Minibinder designs against a Noctuidae PB1 domain-containing protein

The starting design was a 70-residue minibinder that lay against a PB1 domain-containing protein from the Noctuidae moths, using its second helix, its first strand and the loop between them. Everything said here about structures and outcomes comes from computed predictions, not measurements.

Target sequence: MPTQLVNQDNHQNDVRVKTVYNGDVMITYINHNINFEEFTQEMVAICRFMPDQVFTMKWVDEEGDPCTISTQLELDEALRLYEINRDSELTVHGVGTAAPQDGAANFHPN

Starting binder: SLARRRAAIRILEFLLRLAERQGDRRNVRLLRRPIRDIRDNPNLRRLRLTVRIRNDRGEEDVYDLDFVLN

The two are predicted to dock like this:
Amino acid sequence: MPTQLVNQDNHQNDVRVKTVYNGDVMITYINHNINFEEFTQEMVAICRFMPDQVFTMKWVDEEGDPCTISTQLELDEALRLYEINRDSELTVHGVGTAAPQDGAANFHPN
Amino acid sequence: SLARRRAAIRILEFLLRLAERQGDRRNVRLLRRPIRDIRDNPNLRRLRLTVRIRNDRGEEDVYDLDFVLN
């Protein structure tokens, strides 16, 4: 009995989001009721994306397929499946590109 | 670093004891998991969570915790 999360715990402020980005593992605990803007702000904060950095967020479904999180509806679906599957974590991959506009050439040769 | 991990655990344990004193079972459950994350995952570089917890005056304190563990 002790190997699965009980479903009623999923409605509390304890969705465990494991973010894998640039070889690093990071964890954020969020509310099931988090909206997409708040979720995006958390991913920016924990991955330290620059304000103008282009990135995507993806999670991996039970078949191993990447699923984008780019809208409120997609976030709601990811969180609903997390609850239904009684997952201990939601694994999110931040896929970003460094914005080249402020590289060494963009800042002038200092 | 080991010092940063120990400091993070101390802060989380302080909040855990506060939740226990108040019978706040939801926060007790929420606070035990990040302590375990830090202890069990040497590759964990950062941990963030927000804790909303009642103080002795019945007011809600909000702790926005952002631990850098490397």

The binder's Arg45, Arg46 and Arg48 paired backbone to backbone with the target strand at Val25, Ile27 and Tyr29, while its Leu44, Leu47 and Leu49 covered that strand's side chains. From the helix, Arg33 and Asp37 met the target's Arg16 and Tyr29. Each design was compared with the parent sequence, the best up to that point. All swaps were in the binder.

Leu44Met with Leu47Val gave a predicted loss. Leu44 had rested on the target's Met26 and Ile27, and Leu47 on Ile27. Both stayed hydrophobic, yet the binder could no longer be placed reliably, suggesting that shape mattered here.

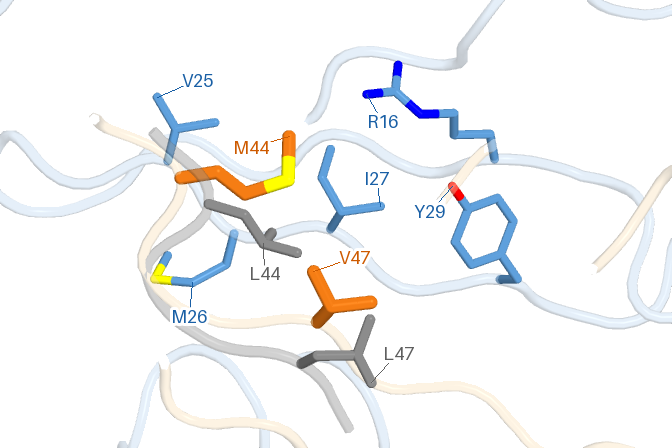
Leu44Met and Leu47Val near the target's Met26 and Ile27, with old side chains gray, new ones orange and target residues blue. Dashes in these pictures mark polar contacts in a single prediction; the description keeps to bonds found in a majority of the models.

Asp37Tyr with Arg48Val brought a large predicted loss. Asp37 had formed a salt bridge with the target's Arg16, and the binder's Arg48 another with the target's Glu42. Neither replacement carries a charge, which may explain why no dependable complex emerged.

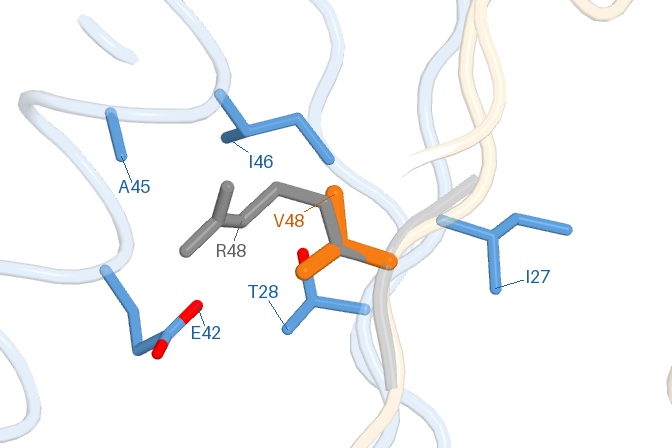
Arg48Val overlaid on the parent's pose, near the target's Glu42, Ala45 and Ile46.

For Arg29His with Asp37Tyr, the predicted loss was large and the pose uncertain. Arg29 had only grazed the target's Asp14, so suspicion fell on the bulky, neutral tyrosine replacing the partner of the target's Arg16, though that swap was never tried alone.

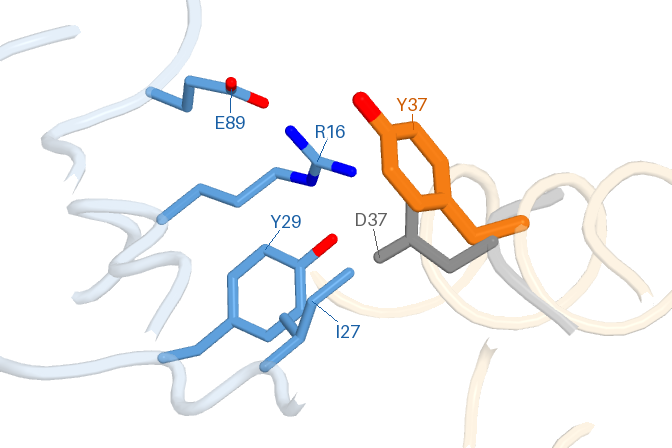
Asp37Tyr overlaid on the parent's pose, near the target's Arg16, Ile27 and Tyr29.

Arg33Lys with Leu44Lys produced a large predicted loss. Arg33 had hydrogen-bonded to the target backbone at Asp14 and Ser88, a span that lysine's single amine would struggle to bridge. Lys44 also put a charge at a hydrophobic contact, and the binder found no clear seat.

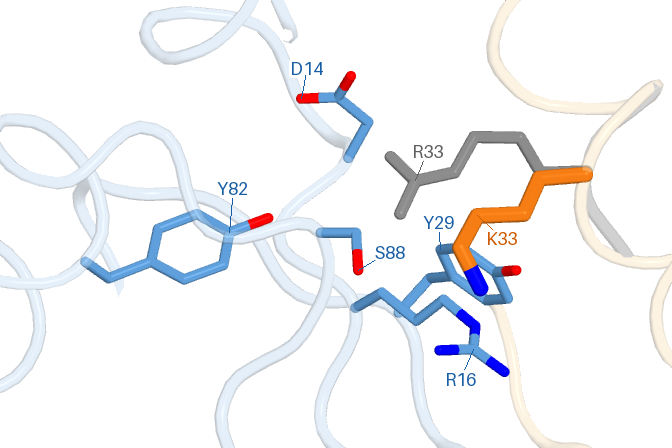
Arg33Lys overlaid on the parent's pose, near the target's Asp14, Arg16 and Ser88.

A predicted loss followed Leu44Phe with Leu49Tyr. The leucines had lain against the target's Met26, Ile27 and Tyr29. Rigid rings may have fitted these spots poorly, but the new pose was too doubtful to tell.

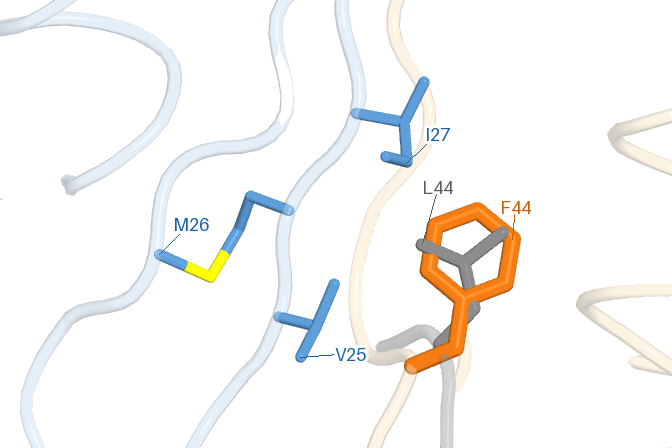
Leu44Phe near the target's Val25, Met26 and Ile27.

Leu44Lys with Arg46Met registered a large predicted loss. Arg46 had lain on the target's Met26 and Ile46, close to the like charge of the target's Arg48. Methionine removed that repulsion, but any benefit was perhaps outweighed by lysine displacing the hydrophobic Leu44. The placement was unreliable.

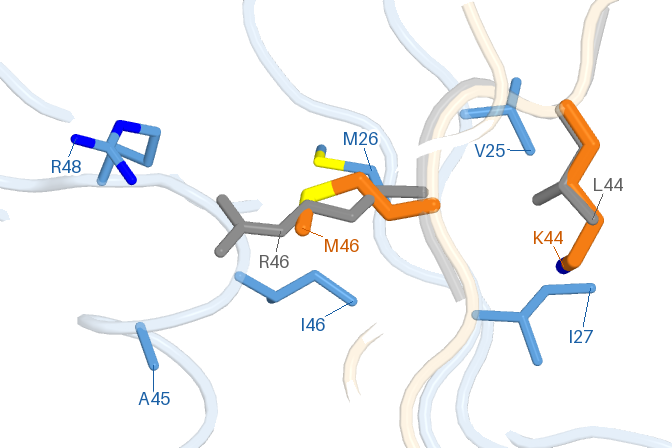
Arg46Met and Leu44Lys overlaid on the parent's pose, near the target's Met26, Ile27, Ile46 and Arg48.

Arg45Gln with Leu47Ile yielded a predicted gain and became the parent sequence. Gln45 gave up the salt bridge to the target's Asp24 but still leaned on that residue and kept the backbone bond to Val25. Ile47 lay against the target's Tyr29, where leucine had touched Ile27. Isoleucine's branching suits a strand and may have steadied this one, though the contacts alone did not explain the gain.

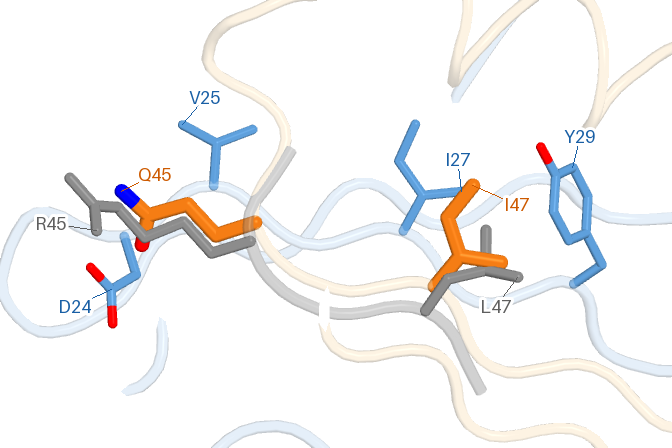
Arg45Gln and Leu47Ile near the target's Asp24, Val25, Ile27 and Tyr29.

Pro34Gly with Asp37Val led to a large predicted loss and no trustworthy pose. Pro34 had touched the target's Tyr29. Glycine may have loosened the helix, while valine, like tyrosine before it, could not pair with the charge of the target's Arg16.

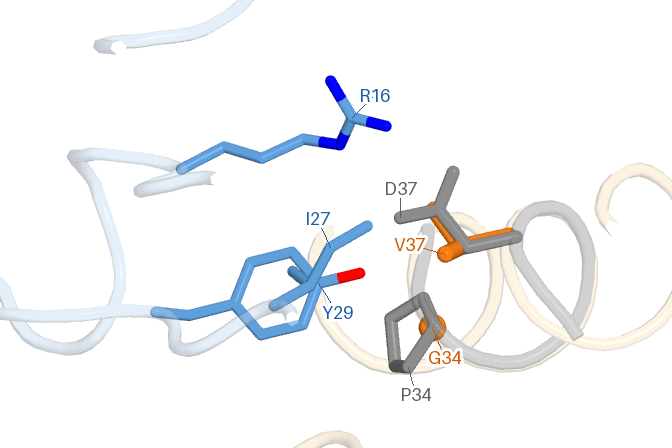
Asp37Val and Pro34Gly overlaid on the parent's pose, near the target's Arg16, Ile27 and Tyr29.

With Arg33Met and Ile47Arg came a large predicted loss. In this parent both positions touched the target's Tyr29, and Arg33 hydrogen-bonded to the target backbone at Asn13. Methionine cannot donate that bond, and Arg47 brought charge to a hydrophobic spot. Either could have left the pose unresolved.

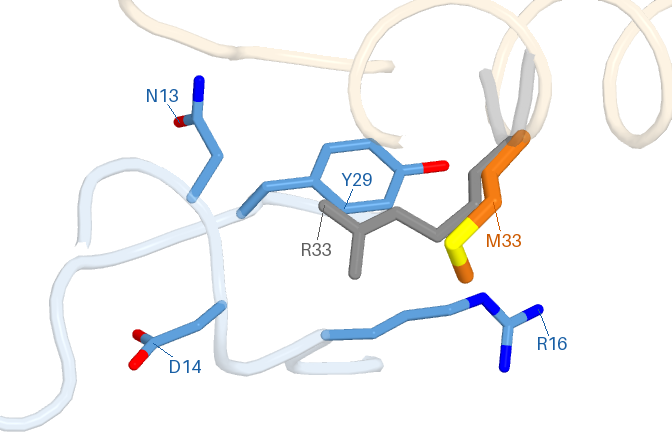
Arg33Met overlaid on the parent's pose, near the target's Asn13, Arg16 and Tyr29.

Arg48Tyr with Val51Thr showed a large predicted loss, without a credible complex. Val51 had merely brushed the target's Gln12 and Asn13. The binder's Arg48 seemed the costlier one to lose, having both covered the target's Ala45 and Ile46 and paired with Glu42.

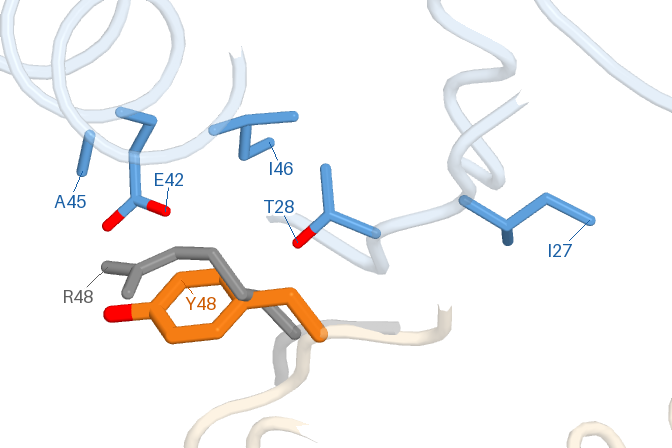
Arg48Tyr near the target's Glu42, Ala45 and Ile46.

Leu30Glu with Arg46Glu made a predicted gain, and both swaps entered the parent sequence. Glu30 still lay against the target's Gln12 and Asn13 and added a hydrogen bond to the Asn13 backbone. Glu46 turned repulsion from the target's Arg48 into a salt bridge, while keeping contact with Met26 and Ile46 and the backbone pairing with Ile27. Hydrogen bonds from position 46 to the target backbone at Ala45 and Ile46 disappeared, as did one from the binder's Arg48 to the target's Thr28. The better charge match plausibly helped, but the swaps were not separated.

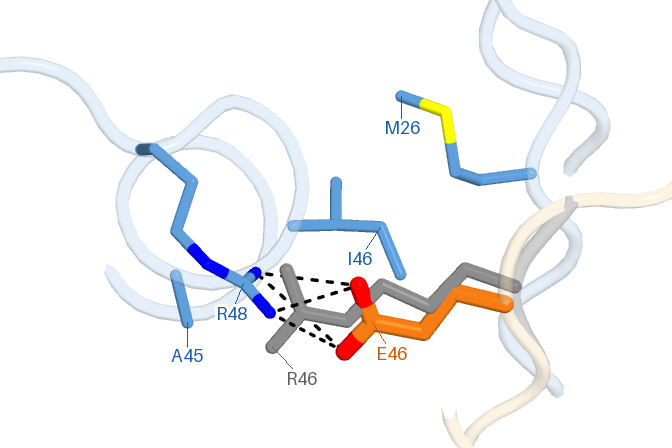
Arg46Glu near the target's Met26, Ala45, Ile46 and Arg48.

The outcome of Arg26Thr with Arg52His was a large predicted loss. Both arginines had rested on the target's His11. Shorter side chains may have fallen short of it, though such modest contacts hardly accounted for the whole pose becoming uncertain.

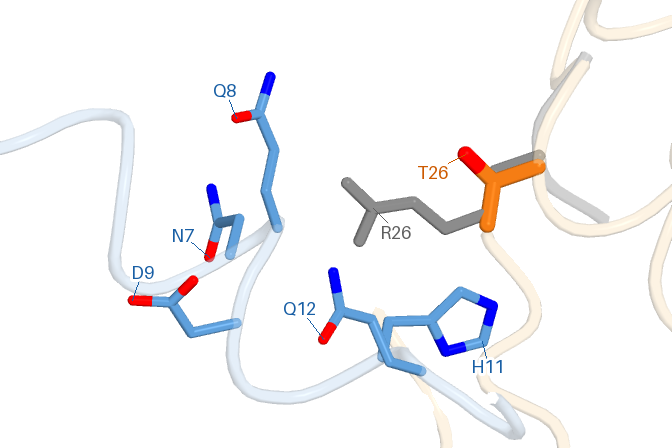
Arg26Thr overlaid on the parent's pose, near the target's His11 and Gln12.

Glu30Asp with Leu44Pro caused a large predicted loss and left the binder's position in doubt. Aspartate may have been too short for glutamate's bond to the target's Asn13. Proline would constrain the loop and offer less cover for the target's Met26 and Ile27.

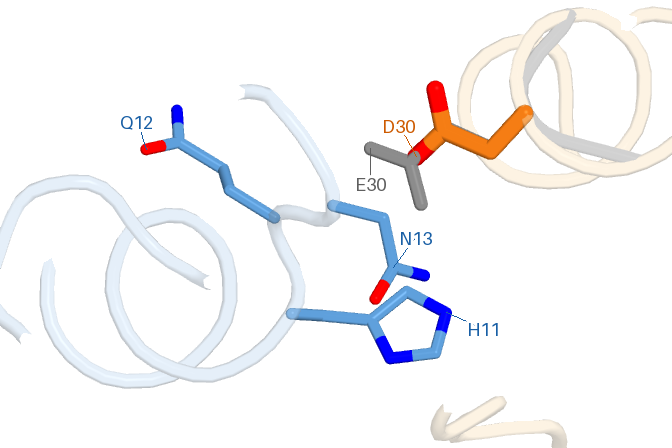
Glu30Asp overlaid on the parent's pose, near the target's His11, Gln12 and Asn13.

Glu46Gln with Arg48Tyr resulted in a large predicted loss. Together they removed the charges that had paired with the target's Arg48 and Glu42, a likely reason why no convincing pose remained.

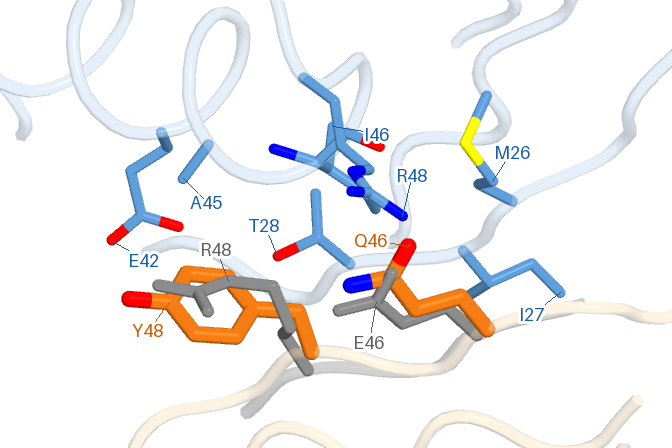
Arg48Tyr and Glu46Gln near the target's Glu42, Ile46 and Arg48.

Val51Ala with Arg52Asn came out as a large predicted loss, with no settled pose. Val51 had no lasting target contact, and Arg52 touched only the target's His11. The contacts explained little, but alanine and asparagine are poorer strand formers and may have weakened the binder's fold.

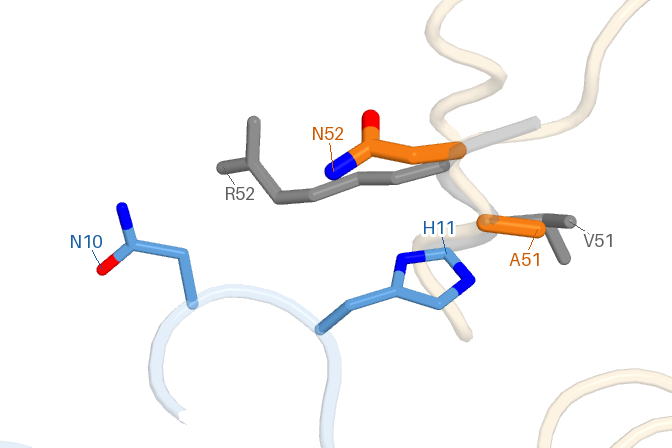
Arg52Asn and Val51Ala overlaid on the parent's pose, near the target's Asn10 and His11.

Arg26Glu with Ile47Val amounted to a predicted loss. Glu26 stayed on the target's His11 and added a hydrogen bond to it, and the binder's Leu49 picked up the target's Asn13. However, Ile47 had by then been touching both the target's Ile27 and Tyr29, and valine reached only Tyr29. That thinner packing may have outweighed the additions.

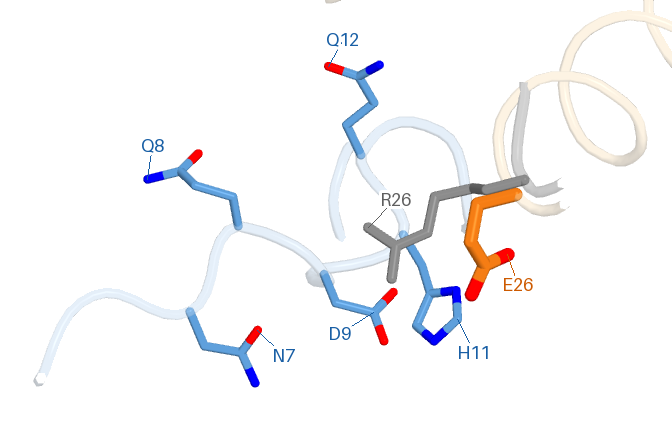
Arg26Glu near the target's Asp9, His11 and Gln12.

Pro34Ala with Asn41Val delivered a predicted gain and was carried forward. Asn41 had only skimmed the target's Arg16, whereas Val41 settled on the target's Val25. The binder's Asn43 gained a backbone bond to Val25, and its Arg26 and Glu30 gained hydrogen bonds to the target's Gln12. Positions 33, 34, 37 and 47 all let go of the target's Tyr29. Alanine may have favored the helix more than proline or glycine, and valine extended the hydrophobic contact, but their shares were unknown.

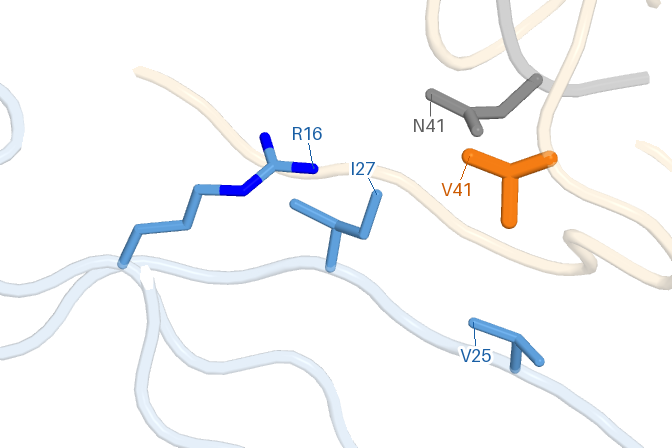
Asn41Val near the target's Arg16, Val25 and Ile27.

That design was the best overall, a large predicted gain over the start with a confidently modelled interface. It carried Leu30Glu, Pro34Ala, Asn41Val, Arg45Gln, Arg46Glu and Leu47Ile.

Final binder: SLARRRAAIRILEFLLRLAERQGDRRNVRELRRAIRDIRDVPNLQEIRLTVRIRNDRGEEDVYDLDFVLN

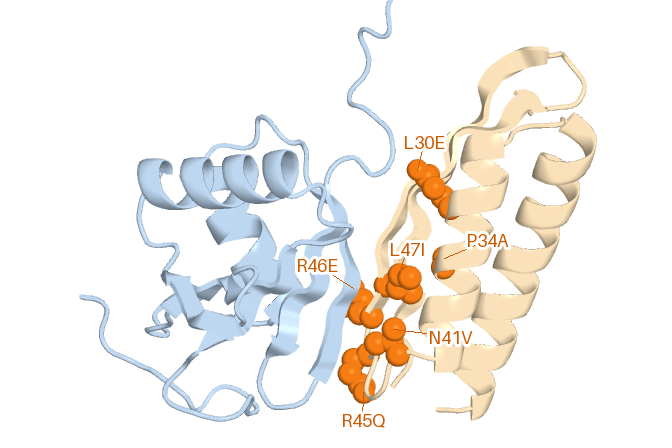
The whole final complex, with the target pale blue, the binder pale orange and side chains that differ from the start as orange spheres.

The predictions favored a binder that paired its backbone with the target's Val25 and Ile27 and covered that strand with aliphatic side chains: Val41, Leu44, Ile47 and Leu49. Around this patch they favored acids at binder positions 37 and 46, facing the target's Arg16 and Arg48, and polar groups such as Glu30 for the target's Gln12 and Asn13. The salt bridge to the target's Asp24 was dispensable.

Since swaps came in pairs, the cautions are tentative. Every design replacing the binder's Leu44, Asp37, Arg26, Arg33, Arg48, Val51 or Arg52 was a predicted loss, although the bridge from its Arg48 to the target's Glu42 was not seen in the final model. The predictions argued against putting charge or aromatic rings on the hydrophobic patch, shortening Ile47, or leaving the target's arginines without acidic partners.